The target is a BrnT family toxin from Synechococcales.

Target sequence: MLPLLPFEFEWDDNKCQRTLQDRGFDFGFASQAFSDPEAFRERDTRLEHGEDRVRLYGQIQKKFVVVFYIERQGRLRIISTRRANSREIQAHRQRRTNASDA

Starting nanobody, numbered sequentially along the chain: QVQLVESGGGLVQAGGSLRLSCAASGFTVSDYIMHWYRQAPGKEREWVAAIYAGDGSTHYADSVKGRFTISRDNAKNTVYLQMNSLKPEDTAVYYCNVIAYISRTRAAMYWGQGTQVTVSA

All structures and binding effects here are computed estimates that only experiments could confirm.

Problem: How does Tyr32Gln/Ile99Asn compare with the starting nanobody?

Solution: Predicted binding is far weaker. Originally, binder Tyr32 in CDR1 rests against target Gln32, while Ile99 in CDR3 meets target Phe9, Phe34 and Ser35. A polar asparagine may suit that largely hydrophobic patch poorly, but the mutant cannot be placed reliably. The starting design remains the current lead.

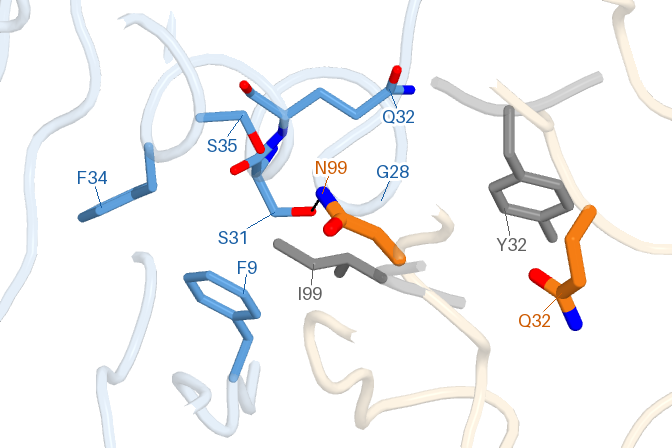
Tyr32Gln/Ile99Asn near target Phe9, Gln32 and Phe34, with old side chains gray, new ones orange and target residues blue. Each close-up shows one of several predicted models, with close polar atoms joined by dashes; the description keeps to bonds found in a majority of the models.

Problem: What happens with Ile99Tyr/Arg104Gln/Ala107Thr, all in CDR3?

Solution: The calculation disfavors it. In the current lead, Arg104 forms a salt bridge with target Asp13, and Ala107 fits against target Phe9 and Trp11. Lost charge or crowding could be responsible, though the mutant's binding geometry is uncertain.

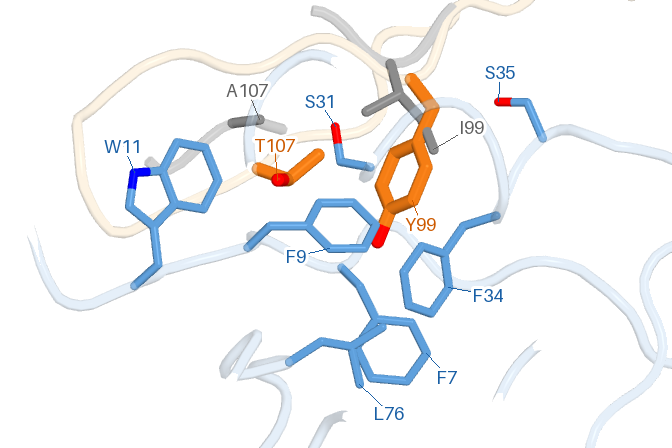
Ile99Tyr/Ala107Thr overlaid on the earlier pose, near target Phe9, Trp11 and Phe34.

Problem: How does Ala100Val/Met109Val fare?

Solution: Predicted binding is stronger, and this becomes the current lead. Val109 keeps methionine's backbone hydrogen bond to target Phe7 and adds packing against target Leu5, Pro6, Phe7 and Phe9. A compact, branched side chain plausibly suits this nonpolar stretch. Binder position 100 has no stable contact either way, but could contribute indirectly.

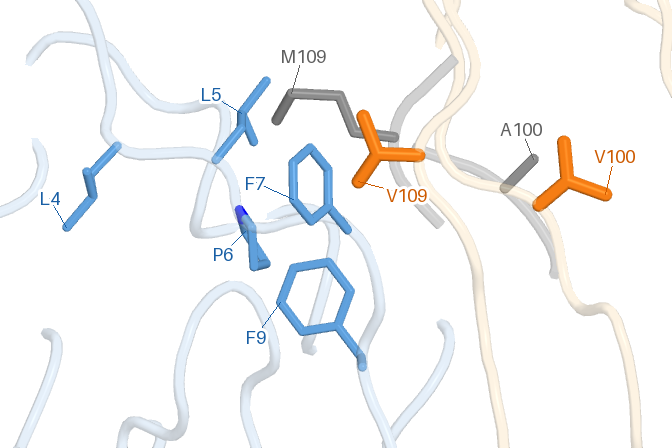
Ala100Val/Met109Val with target Leu5, Pro6, Phe7 and Phe9.

Problem: What does Tyr52Phe/Ile99Val do to the current lead?

Solution: It is strongly disfavored by the calculation. Tyr52 in CDR2, which lies against target Ile60 and Gln61, loses its hydroxyl. Ile99, now against target Phe9, Ser31 and Gln32, loses a carbon. No dependable pose emerges to explain why such conservative changes cost so much.

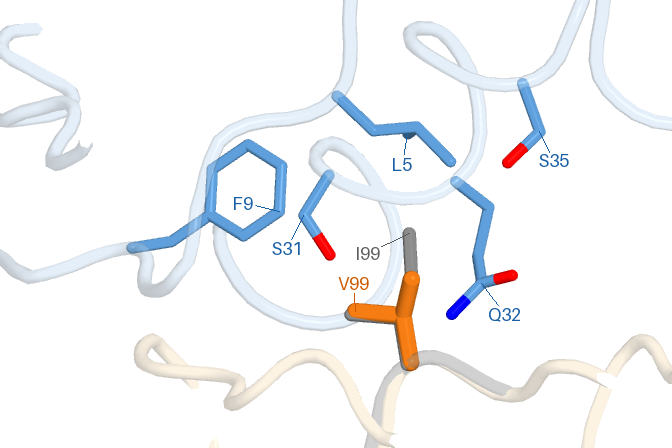
Ile99Val superimposed on the earlier pose, beside target Phe9, Ser31 and Gln32.

Problem: Is Ala53Leu/Thr105Met favored or disfavored?

Solution: The calculation disfavors it heavily. Leu53 trades alanine's backbone hydrogen bond to target Gln61 for packing against target Ile60 and Gln61. Met105 keeps threonine's backbone bond to target Trp11 but no longer packs there. Either loss may matter, despite added CDR1 contacts.

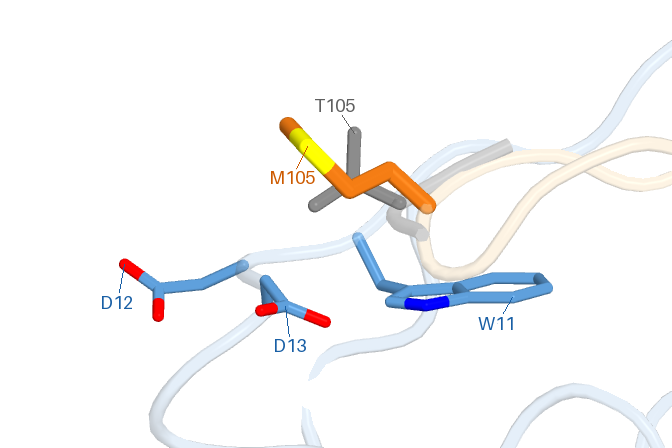
Thr105Met beside target Trp11 and Asp13.

Problem: What is expected of Tyr52Asn/Thr105Met?

Solution: Predicted binding is much weaker. The binder gives up an aromatic ring beside target Ile60 and Gln61 and a short, branched residue beside target Trp11. Both could loosen the fit, but the modelled complex is too uncertain to show new contacts.

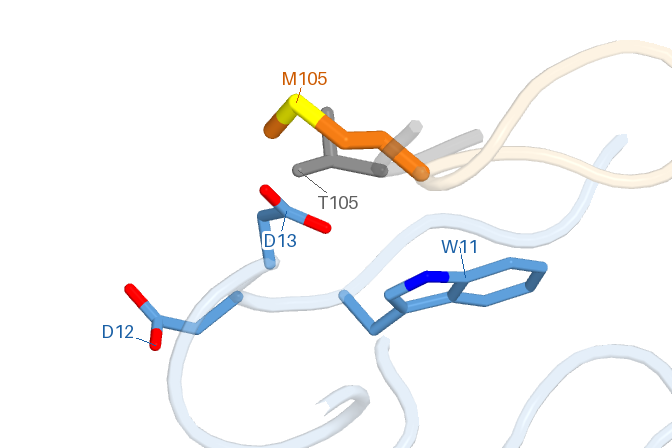
Thr105Met with target Trp11, Asp12 and Asp13.

Problem: Where does Ile33Asn/Tyr101Arg/Val109Arg stand?

Solution: It is favored by the calculation and becomes the current lead. Arg101 replaces tyrosine's hydrogen bond to target Asp26 with a salt bridge, while losing contact with target Trp11 and Phe29. Asn33 exchanges packing against target Gln32 for a backbone hydrogen bond. Arg109 sheds valine's packing but bonds to the backbone of target Phe34. The new charge pair may help, although no change is isolated.

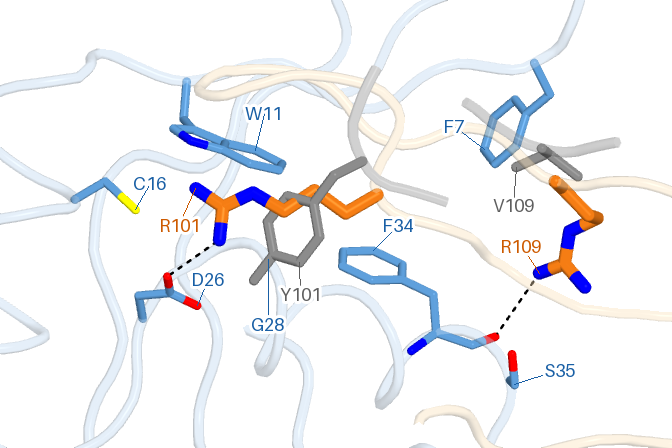
Tyr101Arg/Val109Arg with target Phe7, Asp26 and Phe34.

Problem: What follows from Gly54Ala/Arg101Trp?

Solution: Predicted binding weakens. Trp101 lies against target Trp11, Asp26 and Gly28 but cannot form arginine's salt bridge, suggesting that packing does not replace charge here. Binder position 54 only grazes target Gln61 either way, though neighboring Ala53 loses its backbone bond to that residue.

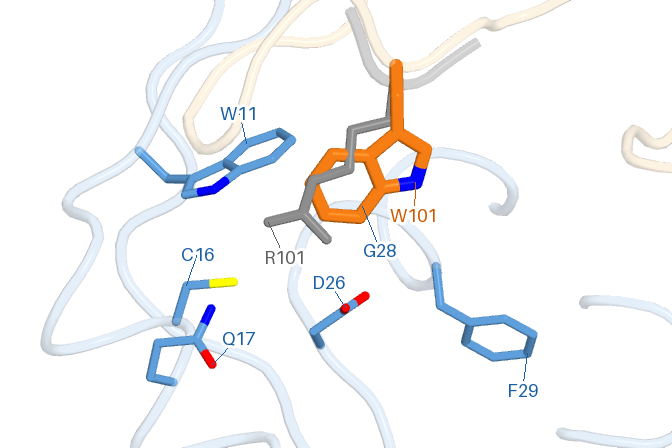
Arg101Trp near target Trp11, Asp26 and Gly28.

Problem: How does Val29Ile/Arg109Val compare with the current lead?

Solution: The calculation favors it, so both changes carry forward. Val109 gives up arginine's bond to target Phe34 and recovers its packing against target Leu5, Pro6, Phe7 and Phe9. Binder His59 also gains a hydrogen bond to target Arg96. Restored hydrophobic contact is a likely reason, though position 29 in CDR1, with no lasting target contact, may act indirectly.

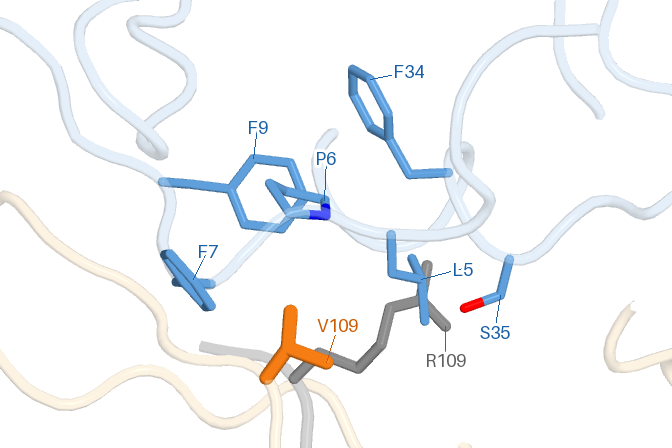
Arg109Val among target Leu5, Pro6, Phe7 and Phe9.

Problem: What is the effect of Arg101Phe/Ala107Tyr?

Solution: Predicted binding is far weaker. Phenylalanine has no charge to pair with target Asp26, and tyrosine may be too large for alanine's place against target Phe9 and Trp11. Both ideas rest on the old contacts, since the mutant has no trustworthy pose.

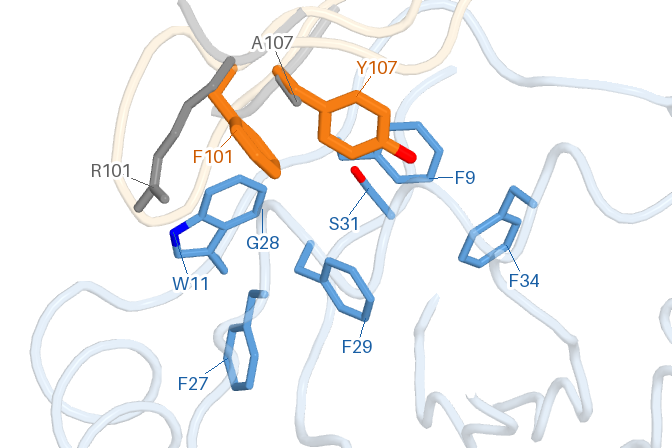
Arg101Phe/Ala107Tyr laid over the earlier pose, near target Phe9, Trp11 and Gly28.

Problem: Which way does Ser57Lys/Arg106Gln shift predicted binding?

Solution: Predicted binding becomes weaker. Lys57 in CDR2 loses serine's hydrogen bond to target Gln61. Gln106 still touches target Glu10 but lacks the salt bridge to target Glu8. Removing a positive charge near target Arg75 apparently does not make up for these losses.

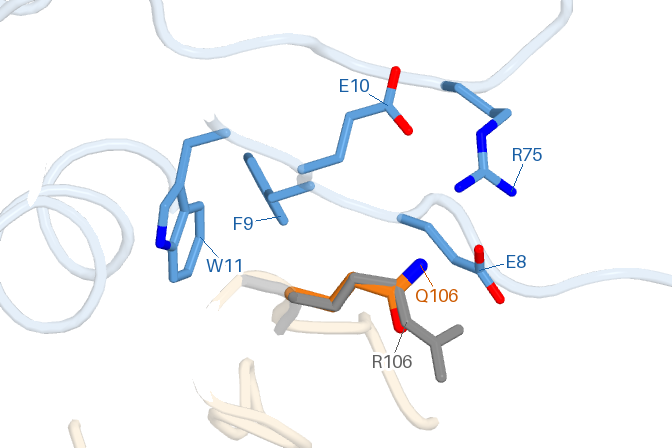
Arg106Gln with target Glu8, Glu10 and Arg75.

Problem: How does the calculation treat Ser57Asp/Ile99Tyr?

Solution: The mutant is strongly disfavored. Asp57 drops the hydrogen bond to target Gln61. Tyr99 stays against target Phe9 but shifts from target Ser31 and Gln32 to Phe34 and Ser35, losing a backbone bond. Binder Val109 and Trp111 also release target Leu5, so the larger ring may disturb nearby packing.

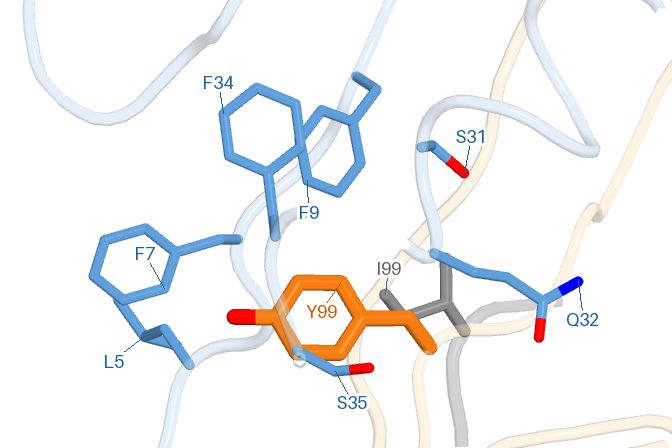
Ile99Tyr among target Phe9, Gln32, Phe34 and Ser35.

Problem: What results from Met34Val/Ala53Gly/Asp55Phe?

Solution: It is disfavored by the calculation. Gly53 gains a backbone hydrogen bond to target Gln61, but Phe55 loses aspartate's bond to the same residue, whose amide probably prefers a polar partner. Binder position 34 has no persistent target contact before or after.

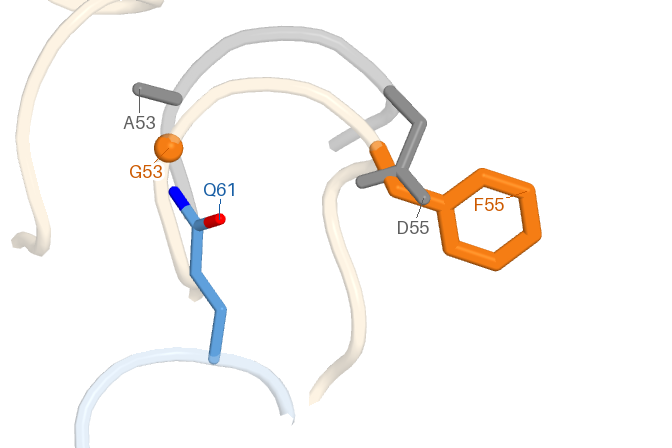
Ala53Gly/Asp55Phe beside target Gln61.

Problem: How does Arg101Trp/Arg106Tyr perform?

Solution: Predicted binding is much weaker. The salt bridges to target Asp26 and Glu8 both disappear. Trp101 instead contacts target Trp11, Asp26 and Gly28, while Tyr106 touches and hydrogen bonds to target Glu8. Neutral aromatics seem poor substitutes for arginine beside these acidic residues.

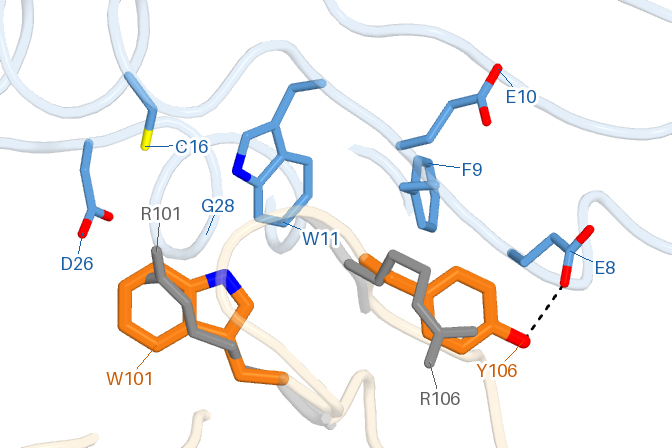
Arg101Trp/Arg106Tyr with target Glu8, Trp11 and Asp26.

Problem: What is the prediction for Ile102Tyr/Arg106Tyr?

Solution: The calculation strongly disfavors it. Binder position 102 merely brushes target Glu8 with either side chain. Tyr106 keeps contact with target Glu10 but loses the salt bridge to target Glu8, and contacts with target Leu5, Pro6 and Arg96 are lost elsewhere. The missing charge is again a plausible contributor.

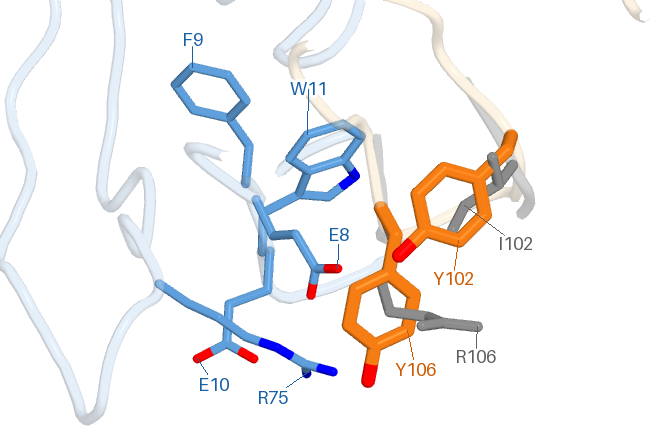
Ile102Tyr/Arg106Tyr near target Glu8, Glu10 and Arg75.

Problem: Does Ala53Gly/Val100Ala alter predicted binding?

Solution: Yes, predicted binding is weaker. Gly53 adds a backbone bond to target Gln61, and binder position 100 still makes no stable contact. Nearby Ile99 swaps packing against target Gln32 for target Phe34. These contacts do not clearly explain the result.

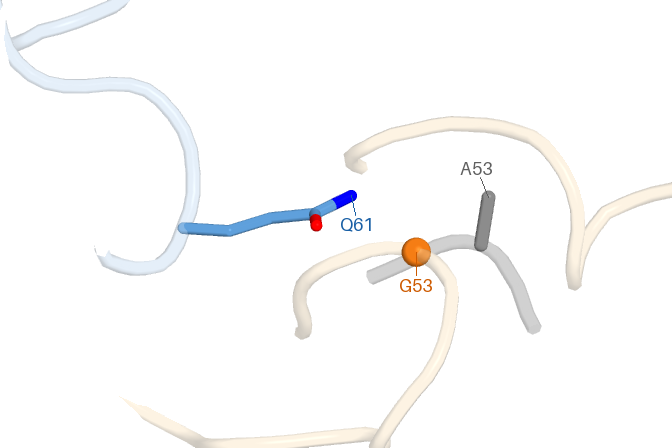
Ala53Gly next to target Gln61.

Problem: What comes of Ser57Ile/Arg104Thr/Ala107Ser?

Solution: This mutant is disfavored by the calculation. Ile57 loses the hydrogen bond to target Gln61, and Thr104 keeps the backbone bond to target Trp11 but forfeits the salt bridge to target Asp13. Ser107 retains alanine's contacts and adds a hydrogen bond to target Ser31, apparently too little to compensate.

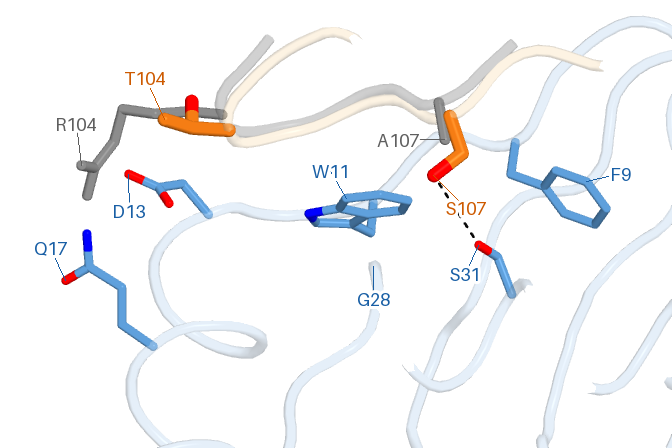
Arg104Thr/Ala107Ser with target Trp11, Asp13 and Ser31.

Problem: How does Tyr52Val/Asp55His/Thr105Lys measure against the current lead?

Solution: Its predicted binding is far weaker. Val52 scarcely reaches target Gln61, where tyrosine packs, and His55 loses aspartate's hydrogen bond there. Lys105 keeps the contacts with target Trp11 but loses packing against target Asp13, forming no salt bridge despite its charge. A looser hold by both loops may be the cause.

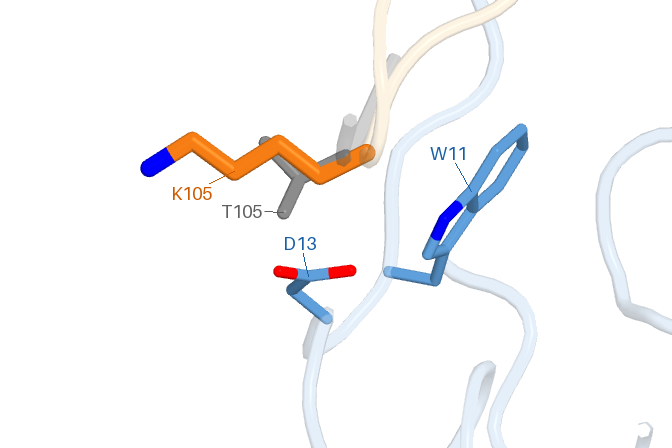
Thr105Lys beside target Trp11 and Asp13.

Problem: What does Ser57Val/Ile99Val/Val109Leu do?

Solution: It is heavily disfavored by the calculation. Val57 loses the bond to target Gln61, and Val99 loses both packing and backbone bonding with target Gln32. Leu109 holds target Phe7 but no longer meets target Leu5, Pro6 or Phe9. Shape seems to matter even among similar hydrophobic residues.

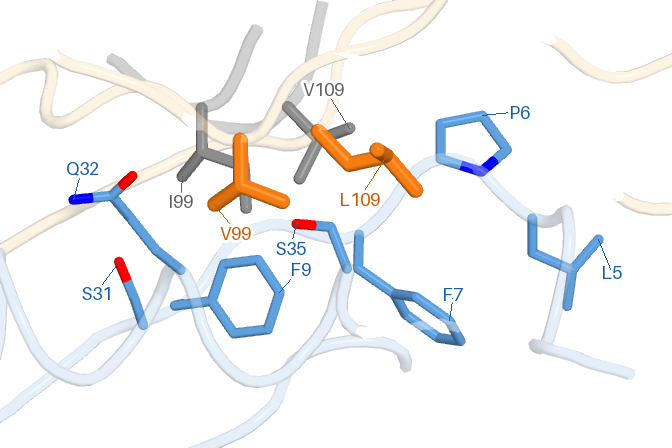
Ile99Val/Val109Leu with target Leu5, Phe7, Phe9 and Gln32.

The best design overall is Val29Ile/Ile33Asn/Ala100Val/Tyr101Arg/Met109Val, with predicted binding far stronger than that of the starting nanobody.

Final sequence: QVQLVESGGGLVQAGGSLRLSCAASGFTISDYNMHWYRQAPGKEREWVAAIYAGDGSTHYADSVKGRFTISRDNAKNTVYLQMNSLKPEDTAVYYCNVIVRISRTRAAVYWGQGTQVTVSA

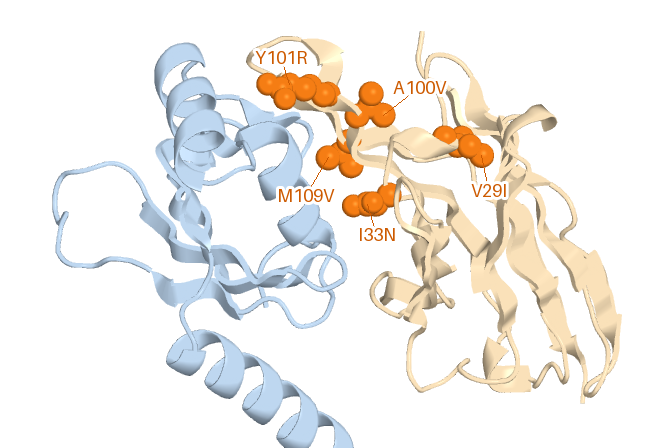
The final complex, with the target pale blue, the binder pale orange and side chains that differ from the start as orange spheres.

The predictions favor a binder whose CDR3 pairs backbone to backbone with the target, through Thr105, Ala107 and Val109 opposite target Trp11, Phe9 and Phe7. Along this hydrophobic surface they prefer closely fitting side chains: isoleucine at binder position 99, threonine at 105, a small residue at 107 and valine at 109. Around it they favor positive charge, with binder Arg101, Arg104 and Arg106 meeting target Asp26, Asp13 and Glu8. CDR2 adds Tyr52 packing and hydrogen bonds from Asp55 and Ser57, all directed at target Gln61, while binder Asn33 and His59 bond to target Gln32 and Arg96.

Because every mutant combines changes, these preferences for single positions remain inferences. The calculations argue against neutralizing the three arginines, putting aromatic rings at binder positions 99 or 107, shortening Ile99, lengthening Thr105, or replacing the CDR2 side chains that hold target Gln61.